# Mutating a minibinder against a microsporidian Cdc37 protein

The target is a Cdc37 N-terminal domain-containing protein from Microsporidia.

Target sequence: MTSRCSGIDLSSDEEEAVHPNIDERSYREWKRRQREERRKGLERRLEEINSSKELSEELAEEKREIERILKPSYVCFETESFRTPSGDAEKDYIQELEYLIVHNELGDFIELMDRCKIDMEEFEFLVLHNLAEQIKEGNDAGGLILSKVSLYVKYALSHGKEFLLKLRAQLTNKERKRQFEEDCKKDFQETKQIFLEQFGP

Starting binder: PNLSTDEIAAVARPVIAEVRKPDPDPDELIATLRRTREDFRRDYGGEPLPPSDAETLVIFVLKKRPRFRARAEEIKEALGLT

Backbone model:
């Protein structure tokens, strides 16, 4: 049931098998809420640690562990669950997406485009599939990253690489960068609203 | 789900093609989905897409063409989600 690339599972088995007669929507909502509460608890603890005047070795280790848990988790793709529209296995792009989850500035995306011949239409579907999974799991940090990557793909498709190069130059300006980051947040919230209105709670 | 890569592509590709048209028609999209799903189910004996892929296609359509939101229930039904 649970597919993941990390060694830490934010869900539990008893939560996944709460009751066989509970409808699918109610169960998904309950699981999402449980994951959100766990994430919020870790964020609060991290803030407590960051507020400490002195950072013991034990607190530093706890901080590193919490930061590792709070990083967006990769969705580990089973071979049968790969979801590009062409279905071409040579267009799976899983490694490229994993790279962009960690290296998600516009310059990183442009370098990847130069290095790899990515079919952007196929990649867009993969990005949106994983964005939907992050929303389903309640992972807003991962959802925001993937929404940002989806905007890079959208611009590449609609305006081409030359537009991305101009955008990168514009993002050296602090006000334009702030505006772009707000656009990414708005895009994520819109996508989240669409998903939740249609499929949950 | 035991859908092959080709079976998944048979439903997703027409959706993406219609949504990307300069002036897409939601009636044509829904008709295409219903026809493709019925043909696919008849020819391959199963659902065209796993629920997660169908959900992704709904998000794809509704993000790309907000005017289709009024037709969201018909799109979901055509993809087998209702």
């Amino acid at each position: 049931m649970t597919s993941r690339c990390s060694g830490i599972d934010l869900s539990s088995d008893e939560e996944e098998a709460v009751h066989p007669n509970i409808d699918e929507r109610s169960y998904r909502e309950w699981k999402r809420r449980q994951r959100e509460e766990r994430r919020k608890g870790l964020e609060r603890r991290l803030e407590e640690i960051n507020s400490s005047k002195e950072l013991s070795e034990e607190l530093a280790e706890e901080k590193r562990e919490i930061e590792r848990i709070l990083k967006p988790s990769y969705v580990c793709f089973e071979t049968e669950s790969f979801r590009t529209p062409s279905g071409d296995a040579e267009k799976d792009y899983i490694q490229e997406l994993e790279y962009l989850i960690v290296h998600n500035e516009l310059g990183d995306f442009i370098e990847l485009m130069d290095r790899c011949k990515i079919d952007m239409e196929e990649f867009e579907f993969l990005v949106l599939h994983n964005l939907a999974e992050q929303i389903k799991e309640g992972n807003d940090a991962g959802g925001l990253i993937l929404s940002k990557v989806s905007l890079y793909v959208k611009y590449a498709l609609s305006h081409g690489k030359e537009f991305l190069l101009k955008l990168r130059a514009q993002l050296t300006n602090k006000e334009r960068k702030r505006q772009f980051e707000e656009d990414c947040k708005k895009d994520f919230q819109e996508t989240k609203q669409i998903f939740l209105e249609q499929f949950g709670p | 789900p035991n859908l092959s890569t080709d079976e998944i592509a048979a439903v997703a590709r027409p959706v993406i093609a219609e949504v990307r048209k300069p002036d897409p028609d939601p009636d044509e999209l829904i008709a295409t989905l219903r026809r493709t799903r019925e043909d696919f189910r008849r020819d391959y004996g199963g659902e065209p897409l796993p629920p997660s892929d169908a959900e992704t296609l709904v998000i794809f359509v509704l993000k790309k063409r907000p005017r289709f939101r009024a037709r969201a229930e018909e799109i979901k039904e055509a993809l087998g989600l209702t």

All structures and binding effects here are computed by a model, not measured.

## 1. F60H and K63Q

Problem: How does the starting binder respond to F60H and K63Q, both in helix 3?

Solution: Predicted affinity decreases sharply. F60 lay against target E124 and L128, while K63 formed a salt bridge with target D187 and a hydrogen bond with T191. Losing both nonpolar surface and charge is a plausible cause, but the variant cannot be placed reliably on the target.

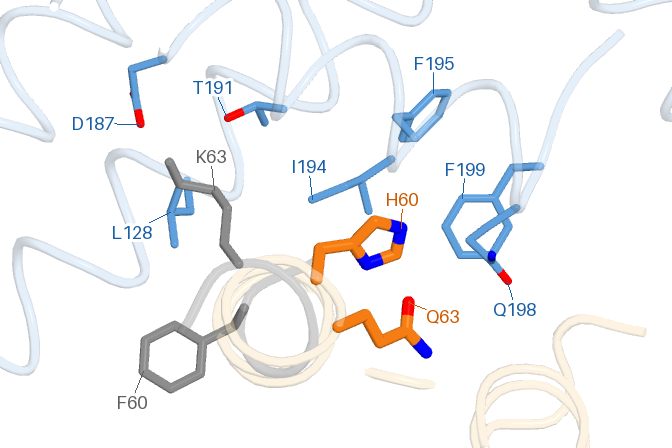
F60H and K63Q on the earlier pose near target L128, D187 and T191, with old side chains gray, new ones orange and target residues blue. Dashes in these pictures mark polar contacts in a single prediction; some don't hold up in repeat predictions, and the text doesn't count them.

## 2. K76R

Problem: K76R keeps a positive charge in helix 4. What follows?

Solution: It is predicted to be very damaging. Lysine touched target F199 and hydrogen-bonded to the Q198 backbone. Arginine holds no lasting contact, and the shifted binder loses packing at L62 and L81, suggesting that the broader guanidinium group fits poorly.

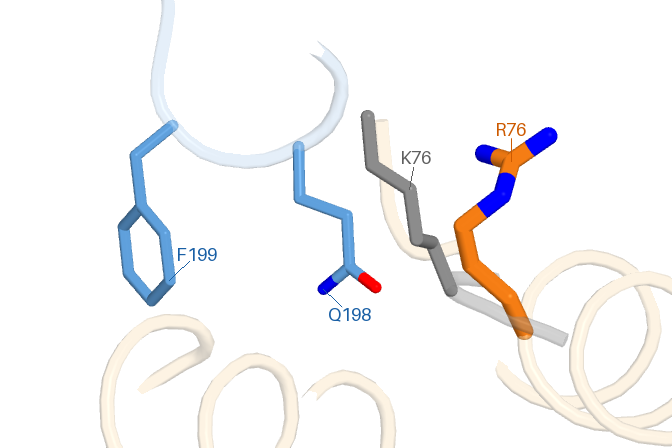
K76R beside target Q198 and F199.

## 3. T56G and L81D

Problem: What happens with T56G in helix 3 and L81D in the terminal loop?

Solution: The variant is inferior by the score. T56 sat against target F125, L128 and H129, and L81 against target F199. In a different pose, G56 only grazes target Q198 and F199, and D81 has no stable partner. Either loss of packing could be responsible.

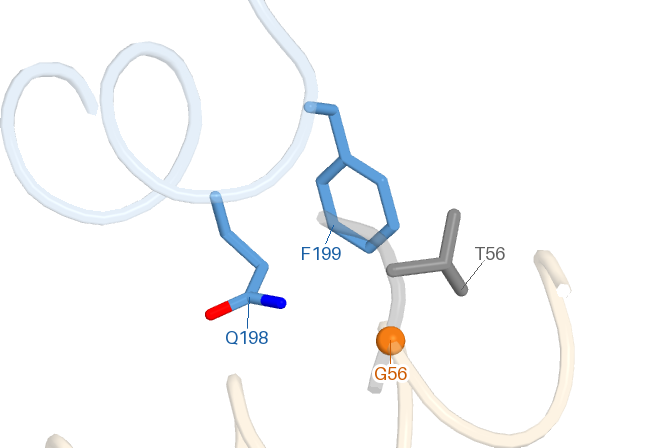
T56G near target Q198 and F199, with the old binder laid onto the new pose.

## 4. F60R and R69G

Problem: How do F60R in helix 3 and R69G in helix 4 fare together?

Solution: Predicted affinity falls steeply, and no dependable pose emerges. A charge replaces the ring beside target L128, while glycine removes a salt bridge to target E190 and packing against I194. Both F60 variants suggest a need for nonpolar bulk, though neither isolates it.

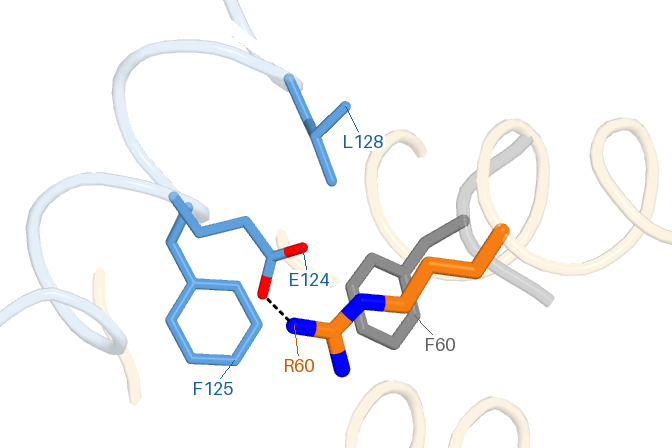
F60R beside target E124, F125 and L128.

## 5. E55D

Problem: What comes of shortening an acid in helix 3 with E55D?

Solution: The mutation is predicted to be advantageous and is carried forward. Aspartate keeps the salt bridge to target K136 and contact with F199, but gives up target R28. The pose shifts, bringing binder T5 against target D92 and L126 and pairing binder D6 with target K31. The shorter side chain may let helix 1 settle closer, outweighing some lost packing at binder F60 and K63.

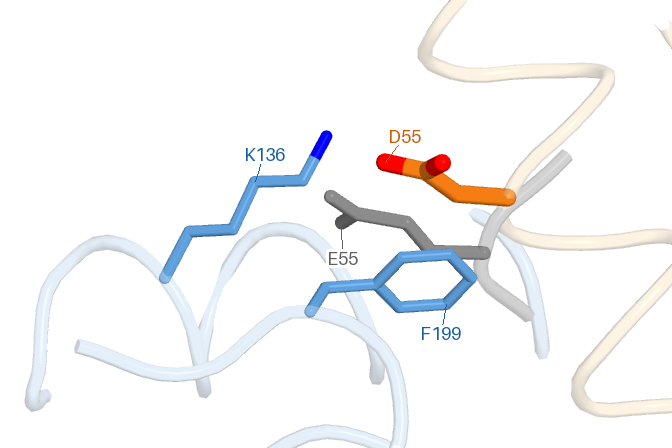
E55D near target K136 and F199, with the old binder laid onto the new pose.

## 6. D6E

Problem: The best design so far now carries D55. What does D6E in helix 1 do to it?

Solution: The result is far inferior by the score. D6 formed salt bridges with target K31 and R35, whereas E6 finds no steady partner, and binder E7 loses target R35 too. These losses alone may not explain so large a drop.

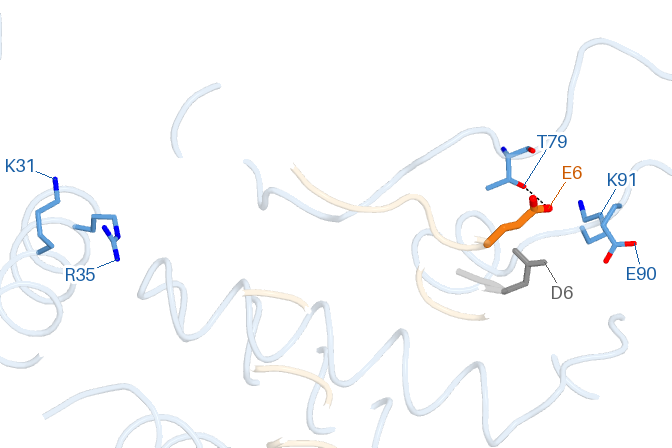
D6E near target K31, R35 and E90.

## 7. R42Q and T56Y

Problem: What is the effect of R42Q in helix 2 with T56Y in helix 3?

Solution: This pair is predicted to be severely damaging. Q42 lets go of target R25. Y56 hydrogen-bonds to target E133 and K136 but abandons F125 and L128, and binder I59 also loses target L128. Tyrosine may be too large for threonine's niche, although R42Q could contribute.

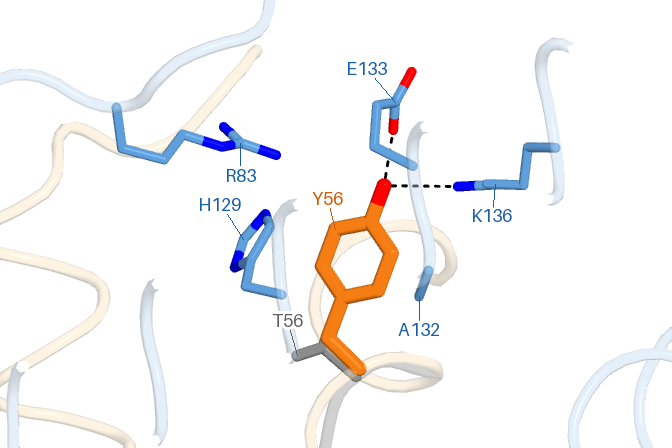
T56Y near target H129, A132, E133 and K136, with the old binder laid onto the new pose.

## 8. S52A and I59V

Problem: How does helix 3 respond to S52A and I59V?

Solution: They are predicted to be tolerated, ranking about level, and are not kept. I59 reached target L128, I194, F195 and F199; valine retains only F195. Position 52, previously in glancing contact, gains a backbone hydrogen bond to target K136, so gains and losses may cancel.

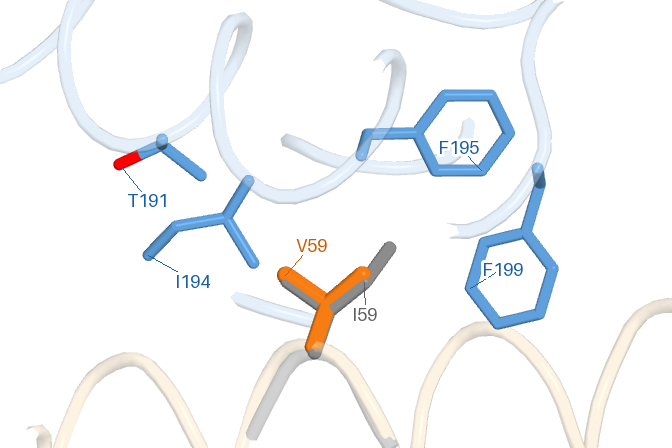
I59V near target I194, F195 and F199, with the old binder laid onto the new pose.

## 9. E7H and R13K

Problem: Where do E7H and R13K, both in helix 1, leave the design?

Solution: Predicted affinity decreases. K13 preserves the salt bridge to target E122, but H7 loses the one to target R35, and binder T5 and D6 shed contacts as the pose moves. This points tentatively to E7H.

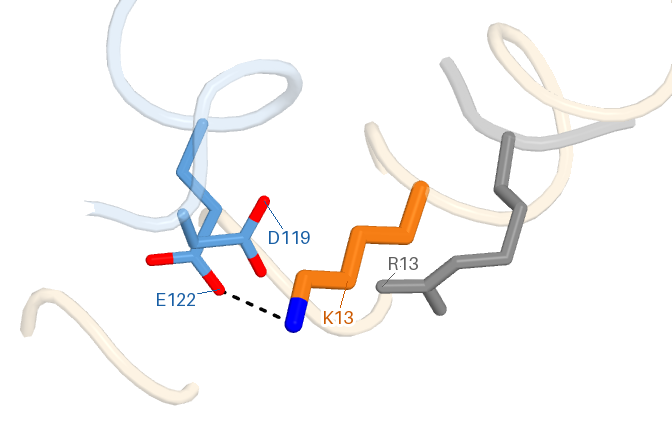
R13K beside target D119 and E122.

## 10. D55F

Problem: D55F puts an aromatic ring in helix 3. How does it compare?

Solution: By the score, it is inferior. Phenylalanine spreads across target A132, K136, F195 and F199, but cannot form aspartate's salt bridge, and binder T56 slips off target F125. A short acid seems to suit this spot more than extra packing does.

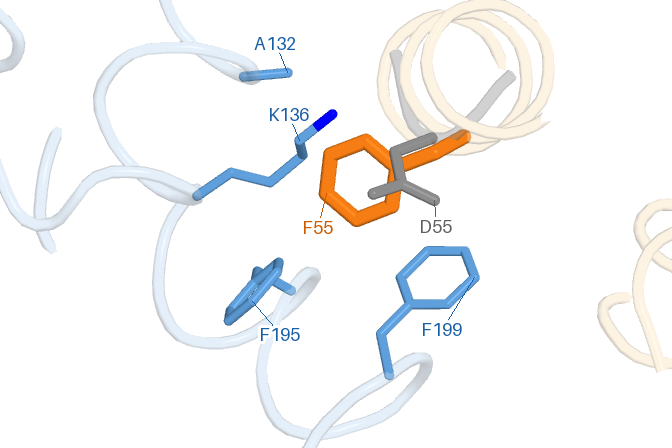
D55F among target A132, K136, F195 and F199.

## 11. R20Q and L62V

Problem: What results from R20Q in helix 1 and L62V in helix 3?

Solution: Predicted affinity drops greatly, leaving the pose uncertain. R20 had paired with target E121, and L62 had rested on target I194 and Q198. Glutamine lacks the charge, while valine is shorter and less suited to a helix, so either could matter.

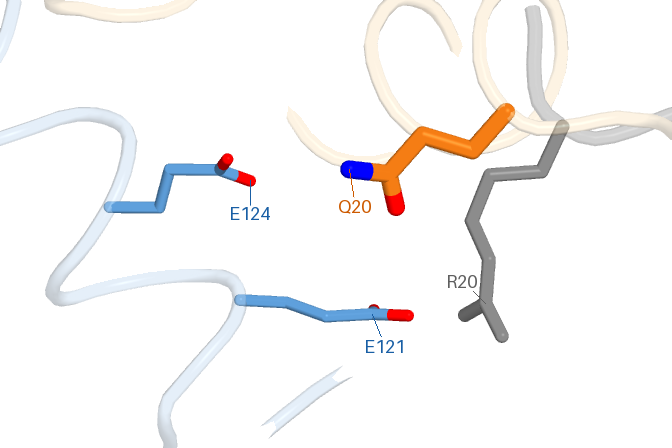
R20Q on the earlier pose, near target E121 and E124.

## 12. D6Y

Problem: How does the design take D6Y in helix 1?

Solution: Predicted affinity is essentially unchanged, and D6 stays. Tyrosine trades salt bridges with target K31 and R35 for packing on D92, and removes an acid from beside target E90. Those bridges therefore look dispensable, which leaves the D6E result unexplained.

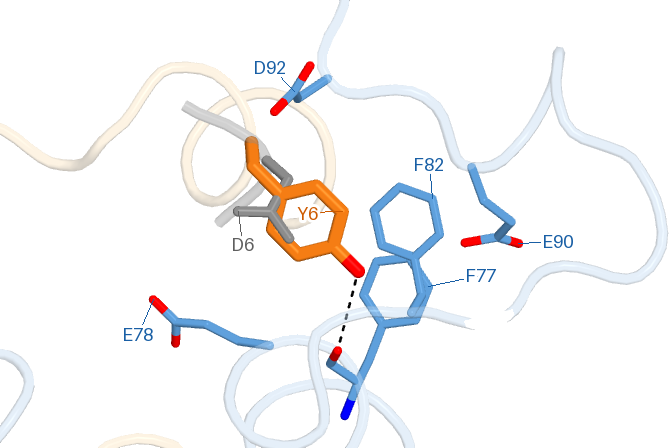
D6Y near target E90 and D92, with the old binder laid onto the new pose.

## 13. E47S

Problem: What does the loop mutation E47S do?

Solution: It is predicted to be damaging. E47 only brushed target R32, and serine makes no lasting contact. Binder T5 and D6 lose partners as the pose shifts, but the local contacts do not explain why.

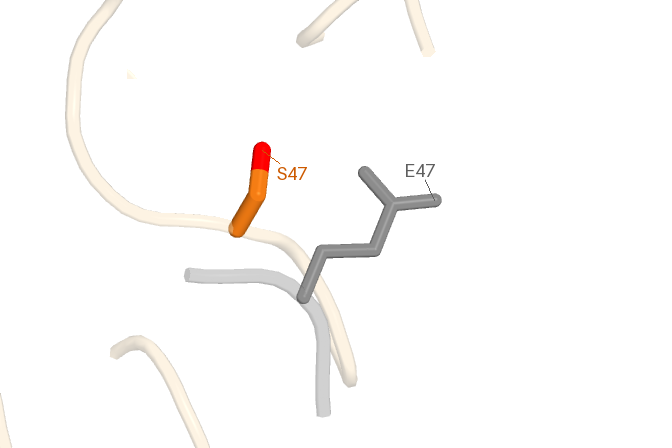
E47S with the old binder laid onto the new pose and no target residue near enough to draw.

## 14. D6A and D53V

Problem: D6A in helix 1 and D53V in helix 3 remove two acids. What is the outcome?

Solution: Predicted affinity increases, making this the best design so far. A6 fits against target E90 and D92, and binder T5 gains a hydrogen bond to the backbone of target Y93. V53 gives up a hydrogen bond to target H129 and merely skims the surface. Relief of repulsion near target E90 may help, but D6Y also removed that charge without a gain, and neither mutation is tested alone.

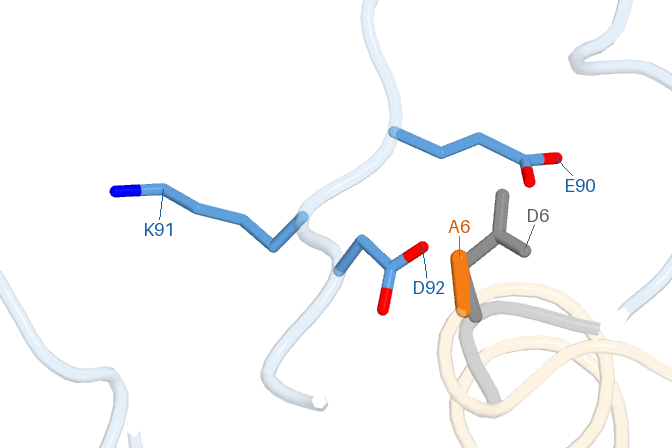
D6A near target E90, K91 and D92, with the old binder laid onto the new pose.

## 15. N2Y and T56R

Problem: With A6 and V53 retained, how do N2Y in the opening loop and T56R in helix 3 perform?

Solution: The score ranks this variant as inferior. Y2 grazes target R35, where N2 had no partner. R56 pairs with target E133 but leaves L128 and approaches the positive K136, whose salt bridge to binder D55 is lost. Arginine may be disturbing that neighboring pair.

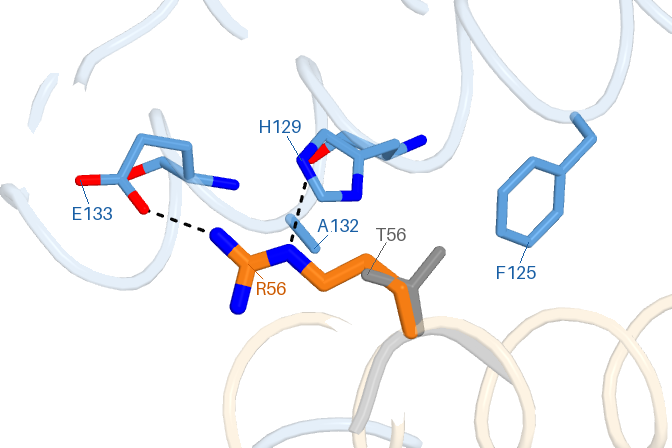
T56R near target F125, H129, A132 and E133, with the old binder laid onto the new pose.

## 16. R13K and I16L

Problem: What follows from R13K and I16L in helix 1?

Solution: The pair is predicted to be tolerated, with no clear gain, and is not adopted. K13 loses the salt bridge to target E122, and L16 keeps target F125 while leaving E121 and E122. New contacts from binder S52 and F60 may compensate.

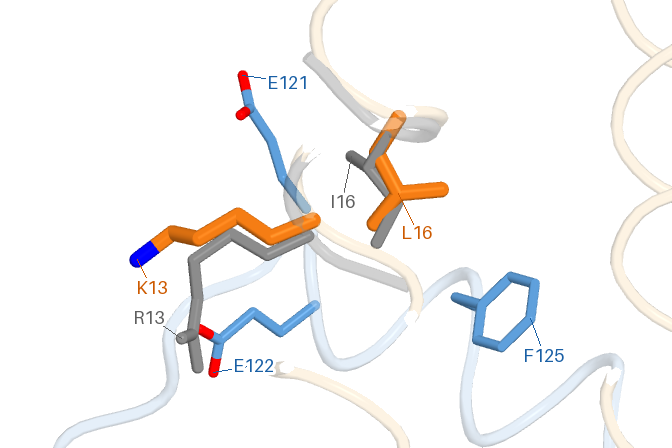
I16L and R13K beside target E121, E122 and F125.

## What the target wants

The best design overall carries D6A, D53V and E55D, and is far superior to the start by the score, with a confidently predicted interface.

Final binder: PNLSTAEIAAVARPVIAEVRKPDPDPDELIATLRRTREDFRRDYGGEPLPPSVADTLVIFVLKKRPRFRARAEEIKEALGLT

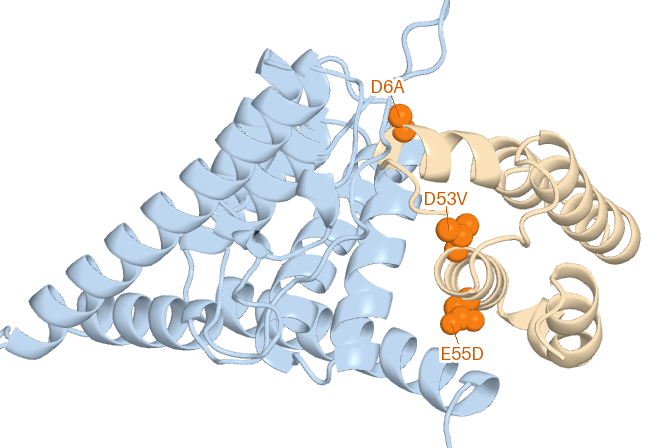
The final complex, with the target pale blue, the binder pale orange and the side chains that differ from the start as orange spheres.

The predictions favor a nonpolar face on binder helix 3. T56, L57 and F60 cover the target patch around F125 and L128, while V58, I59 and L62, joined by loop residue L81, cover the one around I194, F195 and F199. Charged side chains border this face: a short acid at 55 for target K136, K63 for target D187, and R20 and K64 for target E124. At 76, lysine is preferred beside target Q198.

Helix 1 extends the interface, with T5 hydrogen-bonding to target D92 and Y93, and I8 and I16 resting on target F125. Alanine at 6 and valine at 53 are favored as a pair.

The predictions argue against arginine at 76, glutamate at 6, phenylalanine at 55 and serine at 47. They also discourage glycine or bulky residues at 56 and polar replacements for F60, though that evidence comes only from paired mutations. Even a swap that preserves charge deserves caution, since side-chain length and shape can change predicted affinity greatly.